# Designing a minibinder against a Natrialbaceae response regulator receiver protein

A phenylalanine on one of the target's helices, right beside a tryptophan, gives this site its aromatic character. The target is a response regulator receiver protein from Natrialbaceae, and the binder is a helical miniprotein of 64 residues. Every structure and outcome here is computed, and none has been measured.

Target sequence: MIDRSKAAEPADVLLVEPSDERARRTRDGFLDIGSTTIHEVSDGDEALAFLEGRDEYADAPAPCLVMLRLELPGPDGLDVLERMAERTDLSRIPVVVTVDDPDDDVVTDAYKRGANAVLPTPSDPAALAETMERVAEFWIATARLPNRIDRL

Starting binder: SAREFFDWAIRQYPGMKELIEELMALADEADDDDDYDLEKVKAILAAYRELFPLYLQYKDEQNQ

Folding the sequences together gives this model.
Amino acid sequence: MIDRSKAAEPADVLLVEPSDERARRTRDGFLDIGSTTIHEVSDGDEALAFLEGRDEYADAPAPCLVMLRLELPGPDGLDVLERMAERTDLSRIPVVVTVDDPDDDVVTDAYKRGANAVLPTPSDPAALAETMERVAEFWIATARLPNRIDRL
Amino acid sequence: SAREFFDWAIRQYPGMKELIEELMALADEADDDDDYDLEKVKAILAAYRELFPLYLQYKDEQNQ
Repeated sequence: MIDRSKAAEPADVLLVEPSDERARRTRDGFLDIGSTTIHEVSDGDEALAFLEGRDEYADAPAPCLVMLRLELPGPDGLDVLERMAERTDLSRIPVVVTVDDPDDDVVTDAYKRGANAVLPTPSDPAALAETMERVAEFWIATARLPNRIDRL
Repeated sequence: SAREFFDWAIRQYPGMKELIEELMALADEADDDDDYDLEKVKAILAAYRELFPLYLQYKDEQNQ
């Protein structure tokens, strides 16, 4: 699986990012990774609705990766992480957190709530896209995990 | 490729060999199993959390 030299399977990514420009740069970083569908939401309520399959997201796929901006209106990124950790089906999904101004307490809290990576958000748009390319290469192409809800 | 990275990681940090071997075994098991054990998934995610910073280092050294 991990070492196989074949195209990545189609992947659904949830991107939680209020900034249209940052969302665009993140999409740019993911373009080189196989068939990837990026589902964009701009706040914590929408993120939770998507993840929980509520409202207009009843038919949304389970994402294989969540890209989570920590600084969100309403439920912030730490709140989203906590809600994901509380549900078995959601705690299986890797989460990469971006933080504009990380400090030790925030970084510690994010990891304690289940983040798999906490990255400072690059201010330069090209650096942001390059960072997101690395994220995609690792978390989608290299570190595949089941992204489906339990089928017991 | 994932194998090239894992080989690099073991060369740079020989202590990572055991973690990487366990990760590959767990990942193969999970890929073949429709009833994924939460404990196994958490172990896989914990291993990937450890490896991601090394992956960033690896890519920087490859002069991408």

That phenylalanine is the target's Phe138, and its neighbor is Trp139. The binder lays its third helix across them, surrounding Phe138 with Tyr48, Leu51, Phe52 and Tyr55. The beginning of that helix and the loop before it lie near the target's Thr88 and Arg92. Substitutions always refer to the binder, and each variant is compared with the working design, meaning the best one so far.

## Leu38Ile + Arg49Glu + Tyr55Lys

This variant shows a large predicted loss in affinity. All three positions are in helix 3, where Leu38 touches the target's Thr88, Arg49 lies against Tyr111 and Asn116, and Tyr55 covers Phe138 while hydrogen bonding to Glu137.

The variant cannot be placed reliably on the target, so there are no new contacts to read. Losing the tyrosine ring and reversing the charge at 49 are both plausible causes.

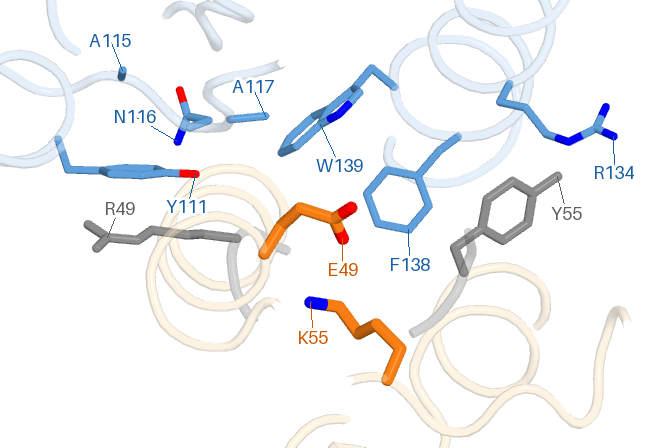
Tyr55Lys and Arg49Glu, overlaid on the earlier pose near Tyr111, Asn116 and Phe138, with old side chains gray, new ones orange and target residues blue. Only one of the repeated predictions is pictured each time, with dashes for its possible hydrogen bonds; some don't hold up in repeat predictions, and the text doesn't count them.

## Asp35Glu + Tyr36Lys + Gln64Arg

The computed verdict is a roughly equivalent binder. Loop positions 35 and 64 have no lasting contact with the target before or after. Lys36 gives up the backbone hydrogen bond that Tyr36 makes to the target's Arg92, and the binder's Tyr48 loses touch with Leu145. Those contacts appear dispensable at this stage, but with nothing gained, the starting design stays.

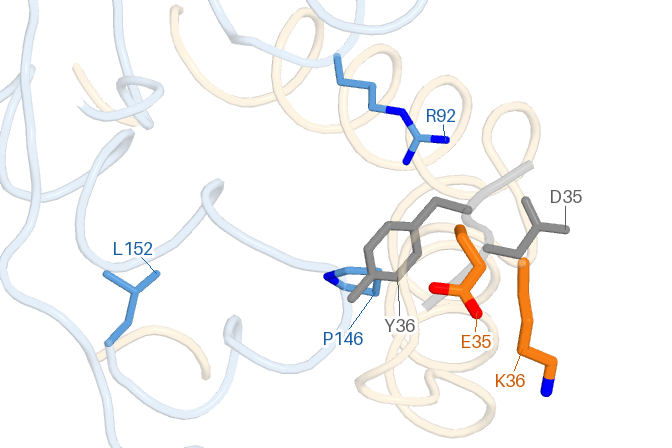
Tyr36Lys and Asp35Glu, shown with the target's Arg92, Pro146 and Leu152.

## Asp31Glu + Tyr36Asp

This variant is predicted to bind more strongly and becomes the working design. Asp31, in helix 2, has no stable partner, whereas the longer Glu31 forms a salt bridge with the target's Arg144. More of helix 2 joins in: Asp28 also pairs with Arg144, Ala27 rests against it, and Ala30 meets Pro146.

Asp36 only grazes Arg92, losing the backbone hydrogen bond, and the binder's Ile44 leaves Leu145. I infer that engaging a second helix outweighs those losses, although neither substitution is tested alone.

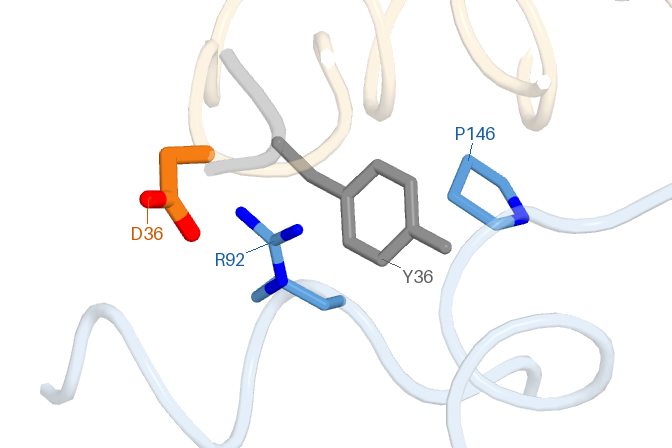
Tyr36Asp, shown with the target's Arg92 and Pro146.

## Ala27Val + Asp37Ser + Leu38Asp

Relative to the working design, this variant is predicted to bind better, and all three substitutions carry forward. Leu38, which by now touches the target's Thr88 and Arg92, becomes an aspartate that forms a salt bridge with Arg92. The binder's Asp36 also gains a salt bridge and a backbone hydrogen bond to that arginine.

Val27 keeps the alanine's contact with Arg144, and Ser37, like the aspartate it replaces, only brushes Arg92. Placing carboxylates around a positive side chain is the likeliest source of the gain.

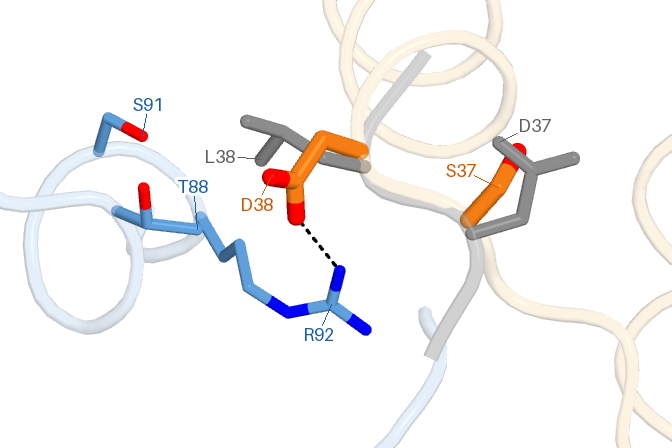
Leu38Asp and Asp37Ser, shown with the target's Thr88, Ser91 and Arg92.

## Asp34Gly + Arg49Lys

The modeled complex suggests that this pair leaves binding about the same, so neither is adopted here. Loop position 34 stays clear of the target either way. Lys49 lies against the target's Tyr111 and Asn116 just as the arginine does, presumably because both offer a long aliphatic stem with a positive tip.

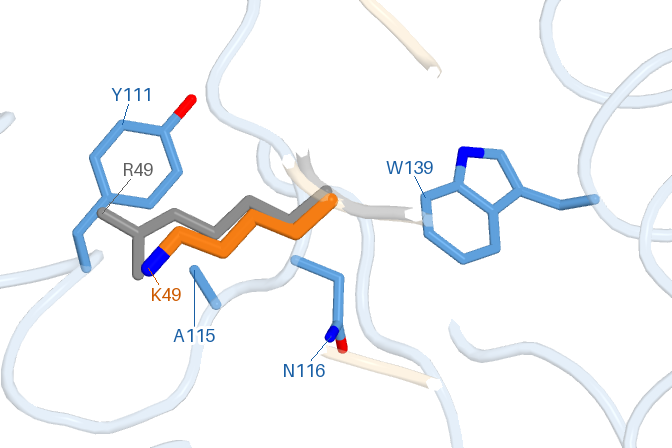
Arg49Lys, shown with the target's Tyr111, Ala115, Asn116 and Trp139.

## Asp38Gln + Ile44Trp

My read of the prediction is a large loss in affinity. Gln38 trades the salt bridge with the target's Arg92 for a hydrogen bond to Ser91. In helix 3, Trp44 keeps the isoleucine's contact with Pro146 and also reaches Arg144, hydrogen bonding to its backbone.

Meanwhile, the binder's Asp28 and Glu31 lose their salt bridges to Arg144, and Asp36 leaves Pro146. The bulky indole may be crowding out helix 2, and the new hydrogen bonds do not seem to repay disruption at both arginines.

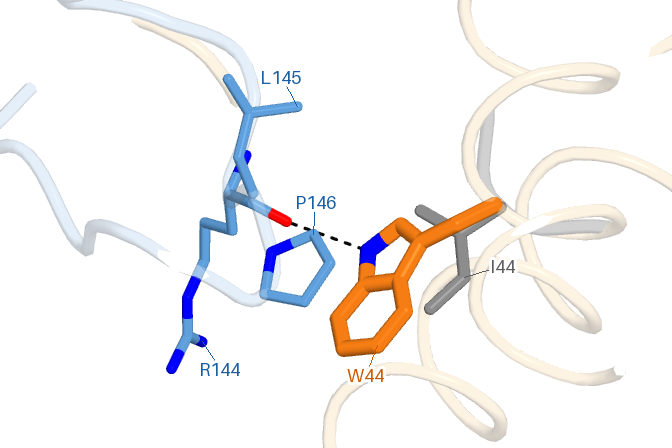
Ile44Trp, shown with the target's Arg144, Leu145 and Pro146.

## Lys42Gln + Arg49Lys

Predicted affinity is essentially unchanged, and the working design stands. Lys42, in helix 3, has no steady partner, while Gln42 hydrogen bonds to the backbone of the target's Ser91. Lys49 again preserves the contacts with Tyr111 and Asn116. An added hydrogen bond can be worth little, since it often just replaces one made with water.

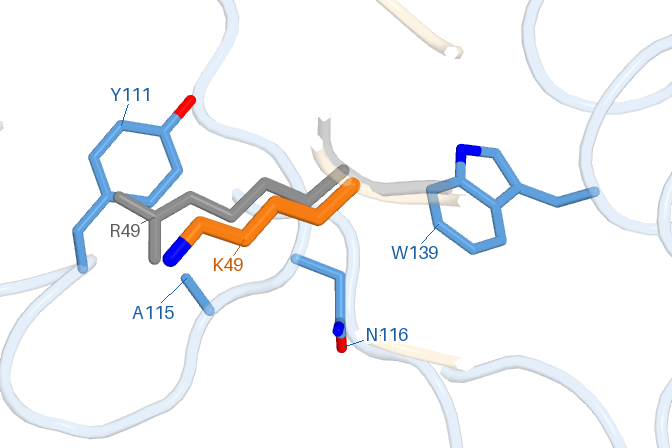
Arg49Lys beside the target's Tyr111 and Asn116, with Ala115 and Trp139 also drawn.

## Ala30Val + Asp34Gly + Lys42Gln

The computed verdict is an improved binder, which becomes the working design. Ala30 touches the target's Pro146, whereas Val30 meets Ile149, a natural partner for a branched hydrophobic side chain. The binder's Glu31 gains contact with Ile149 too. Gly34 remains off the interface and Gln42 again bonds to the Ser91 backbone, while Asp36 leaves Pro146 and Leu45 leaves Leu145.

Asp34Gly and Lys42Gln have each appeared in a neutral variant, which points toward Val30 as the useful change, though the three could be cooperating.

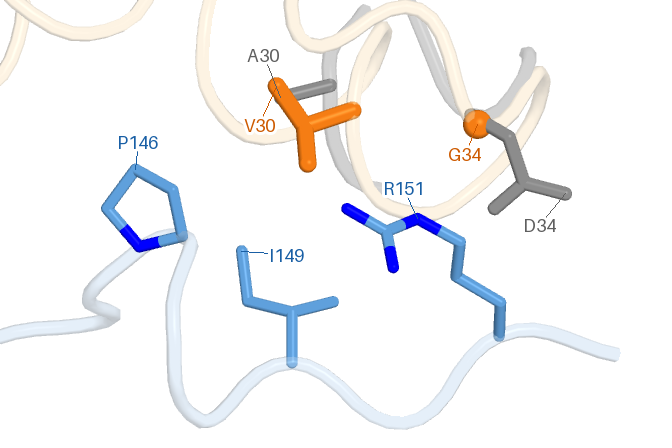
Ala30Val and Asp34Gly, shown with the target's Pro146, Ile149 and Arg151.

## Gly15Glu + Asp33Glu + Arg49Lys

This variant is expected to bind about as strongly as the working design and is not kept. Positions 15 and 33, in helix 2, make no sustained target contact in either form, and Lys49 holds on to the target's Tyr111 and Asn116. Acidic side chains with no partner seem to add nothing.

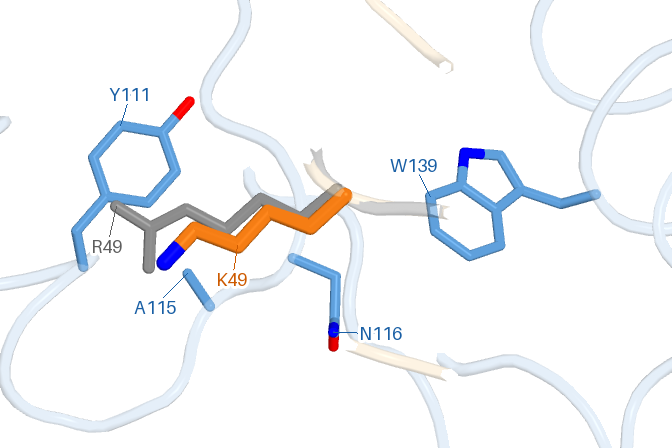
Arg49Lys, with Tyr111, Ala115, Asn116 and Trp139 of the target.

## Glu31Phe + Tyr48Gly + Phe52Asn

This combination is predicted to bind far worse, and it yields no trustworthy pose. In the working design, Phe52 fills a hydrophobic patch formed by the target's Ala117, Leu119, Val135, Phe138 and Trp139. Tyr48 spans Phe138, Trp139 and Ala143 through Leu145, and hydrogen bonds to the Arg144 backbone.

Glycine and asparagine cannot supply that much nonpolar surface, and Phe31 cannot form the glutamate's salt bridge with Arg144. I suspect the missing rings matter most, but the effects cannot be separated.

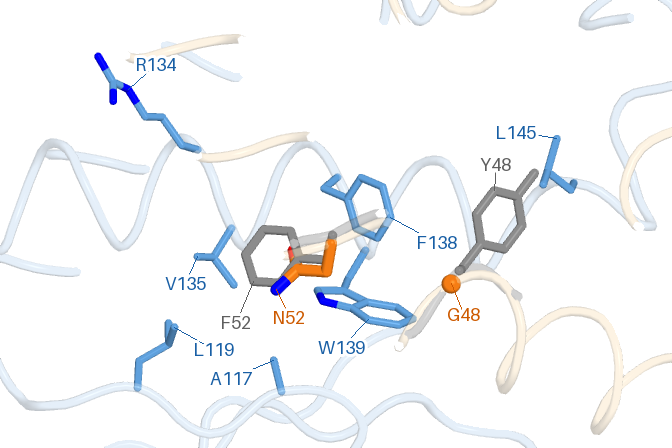
Phe52Asn and Tyr48Gly, shown with target residues including Leu119, Val135, Phe138 and Trp139.

## Glu31Trp + Asp38Trp + Tyr48Gln

The modeled complex suggests much looser binding, with the binder in a shifted pose. Trp31 touches the target's Lys6 and Arg144 through Pro146, making hydrogen bonds there, and Trp38 lies against Thr88 and Arg92. Neither can keep the salt bridge of the acid it replaces.

Gln48 still meets Phe138, Trp139 and Ala143, picking up Met1 and a bond to the Ala143 backbone, but loses Arg144 and Leu145. The binder's Val27, Asp28 and Val30 lose their contacts too. Added bulk appears to be a poor substitute for matched charges and a well-seated tyrosine.

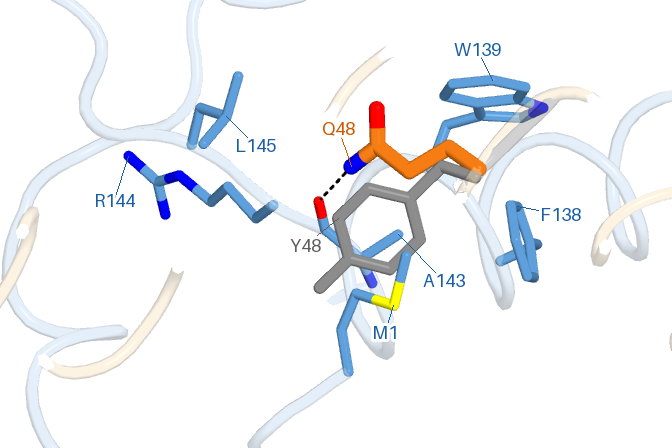
Tyr48Gln, shown with target residues including Met1, Phe138, Trp139 and Ala143.

## Glu31Gln + Leu45Asp + Leu51Phe

I read this one as a large predicted drop in affinity. Neutral Gln31 touches the target's Pro146 in place of Arg144 and Ile149. Asp45, in helix 3, hydrogen bonds to Asn116 but abandons the leucine's contacts with Arg92 and Pro94. Phe51 simply retains contact with Phe138.

The pose shifts, and the binder's Val27, Asp28 and Val30 let go of their partners. Removing the charge at 31 or putting one into the nonpolar spot at 45 could each be responsible.

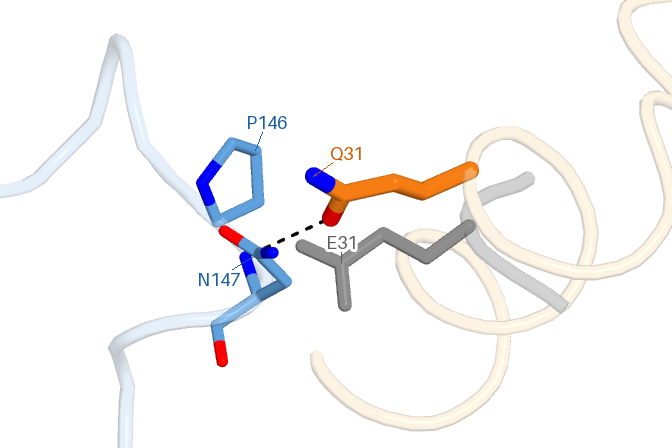
Glu31Gln near the target's Pro146 and Asn147, with the old binder overlaid on the new pose.

## Phe5Tyr + Leu45Val

These conservative substitutions bring a large predicted loss in affinity. Position 5, in helix 1, only skims the target's Phe138 with either ring. Val45 keeps Pro94 but no longer reaches Arg92, and the binder's Gln42 loses its bond to Ser91 while Asp38 gains contact with Thr88.

These modest changes do not fully explain the drop. Valine is shorter than leucine and less favorable in a helix, which may contribute.

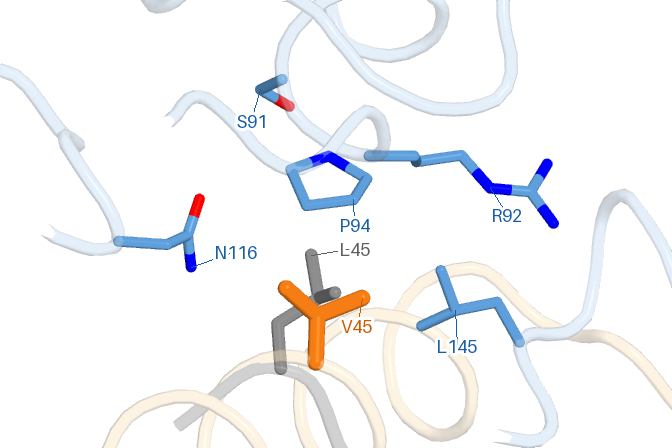
Leu45Val, shown with target residues including Ser91, Arg92 and Pro94.

## Met24Glu + Arg49Lys + Leu56Phe

The computed verdict is a comparable binder, so the working design stays. Glu24, in helix 2, loses the methionine's faint contact with the target's Arg144, and Lys49 behaves as before. Phe56 keeps the leucine's contact with Arg134, adding a backbone hydrogen bond there and a contact with Thr131, while the binder's Phe5 settles against Phe138. This end of helix 3 seems to have room for a ring without rewarding it.

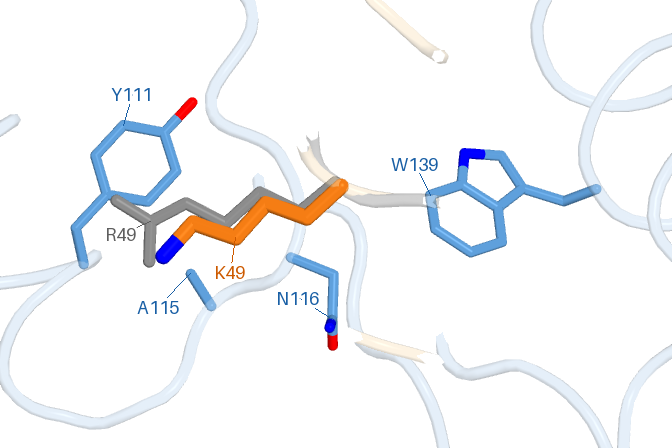
Arg49Lys, drawn among the target's Tyr111, Ala115, Asn116 and Trp139.

## Val27Asp + Gln42Asn + Leu51Trp

This variant is predicted to bind much less strongly. Asp27 stays against the target's Arg144 and adds a salt bridge, the shorter Asn42 loses the bond to Ser91, and Trp51 touches Phe138 as the leucine does.

The contacts alone do not account for so large a loss. Asp27 may crowd negative charge beside the binder's Asp28 and Glu31, or the tryptophan may fit poorly.

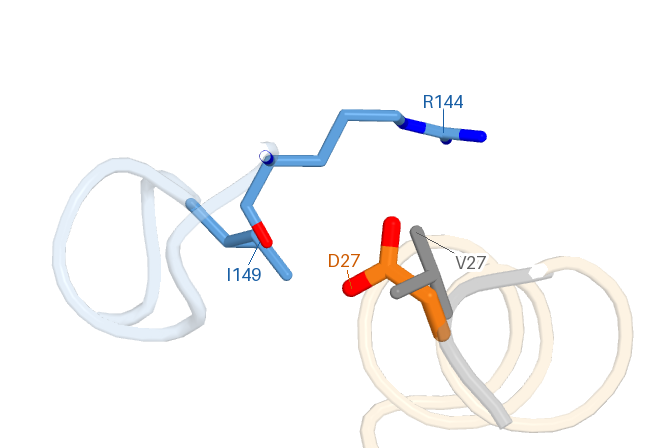
Val27Asp, shown with the target's Arg144 and Ile149.

## Gln42Leu + Tyr48Ser + Leu56Trp

Compared with the working design, this set is expected to bind far worse. Ser48 still touches the target's Phe138 and Trp139 but loses Ala143 through Leu145, including the hydrogen bond to the Arg144 backbone. Leu42 cannot make the glutamine's bond and only grazes Ser91 and Arg92.

Trp56 extends from Arg134 to Leu119 and Thr131, and the binder's Ala2 meets Thr142, yet Val27, Asp28 and Val30 disengage. As with Gln48, this suggests that the tyrosine helps hold the target's loop and helix 2 together.

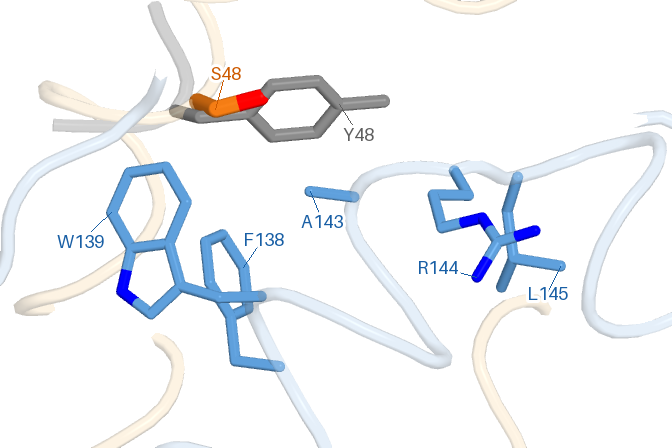
Tyr48Ser, shown with the target's Phe138, Trp139, Ala143, Arg144 and Leu145.

## Val30Leu + Val41Glu

The modeled complex suggests that this pair loosens binding. Leu30 touches the target's Pro146 as well as Ile149, and the binder's Leu45 also gains Pro146. In helix 3, Glu41 keeps the valine's contacts with Arg92 and Pro146 and adds a salt bridge to Arg92, but Asp36 loses its backbone hydrogen bond there.

That arginine already has acidic partners, so another may just compete with them from a spot better suited to a nonpolar residue. Leu30 could share the blame.

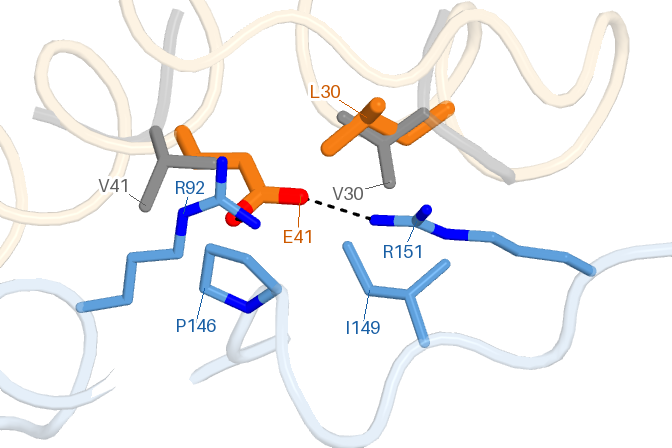
Val41Glu and Val30Leu, shown with the target's Arg92, Pro146, Ile149 and Arg151.

## Phe5Trp + Asp36Pro + Leu45Asp

My read here is a large loss in predicted affinity. Trp5 makes firmer contact with the target's Phe138, and Pro36 keeps the backbone hydrogen bond to Arg92 but loses the salt bridge. Asp45 leaves Arg92 and Pro94, scarcely reaching Ser91 and Asn116.

The pose shifts, and the binder's Val27, Asp28 and Glu31 lose their hold on Arg144. Both variants containing Asp45 move this way, which suggests that the leucine helps seat the binder.

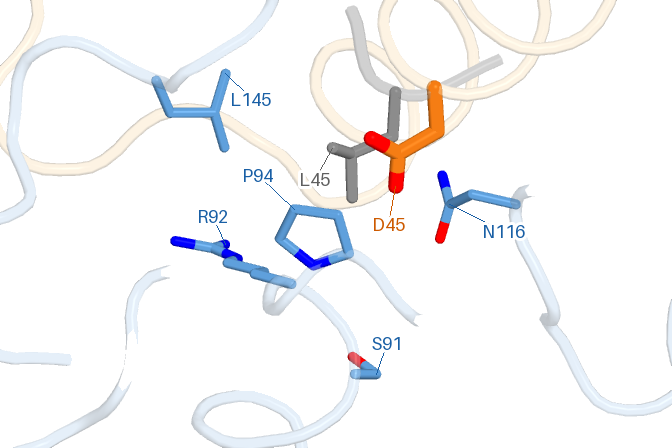
Leu45Asp, shown with target residues including Ser91, Arg92, Pro94 and Asn116.

## The overall best design

The best design carries Ala27Val + Ala30Val + Asp31Glu + Asp34Gly + Tyr36Asp + Asp37Ser + Leu38Asp + Lys42Gln. It is predicted to bind far better than the starting design, with a confidently modeled interface.

Final binder: SAREFFDWAIRQYPGMKELIEELMALVDEVEDDGDDSDEKVQAILAAYRELFPLYLQYKDEQNQ

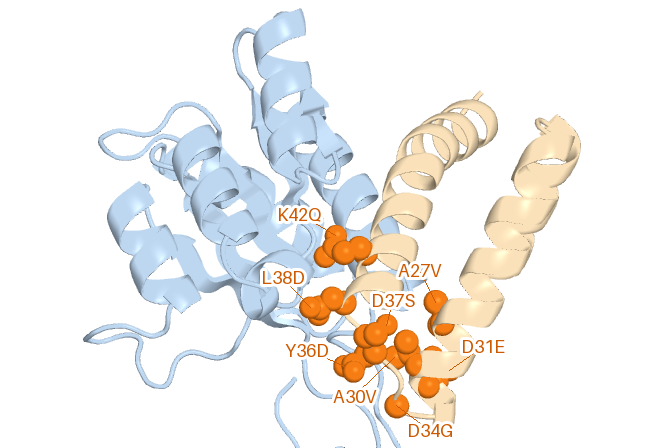
The whole final complex, with the target pale blue, the binder pale orange and side chains that differ from the start as orange spheres.

## What this target wants from a binder

The predictions favor a hydrophobic core on helix 3, with the binder's Tyr48 and Phe52 against the target's Phe138 and Trp139, backed by Leu51 and Tyr55. Leucine at 45 suits Pro94 and the stem of Arg92, while moderate nonpolar side chains at 41 and 44 suit Pro146.

Beside that core, they favor acids at 28 and 31 for the target's Arg144, and at 36 and 38 for Arg92. Valines at 27 and 30 cover Arg144 and Ile149. Position 49 accepts arginine or lysine, and 56 accepts leucine or phenylalanine.

The predictions disfavor variants that remove the core rings, shorten or charge position 45, put tryptophan at 44 or 51, or drop the acids at 31, 36 or 38. Extra acids at 27 or 41 also appear only in variants predicted to bind worse, despite forming salt bridges. Since the substitutions come in groups, these preferences are inferred from patterns across variants.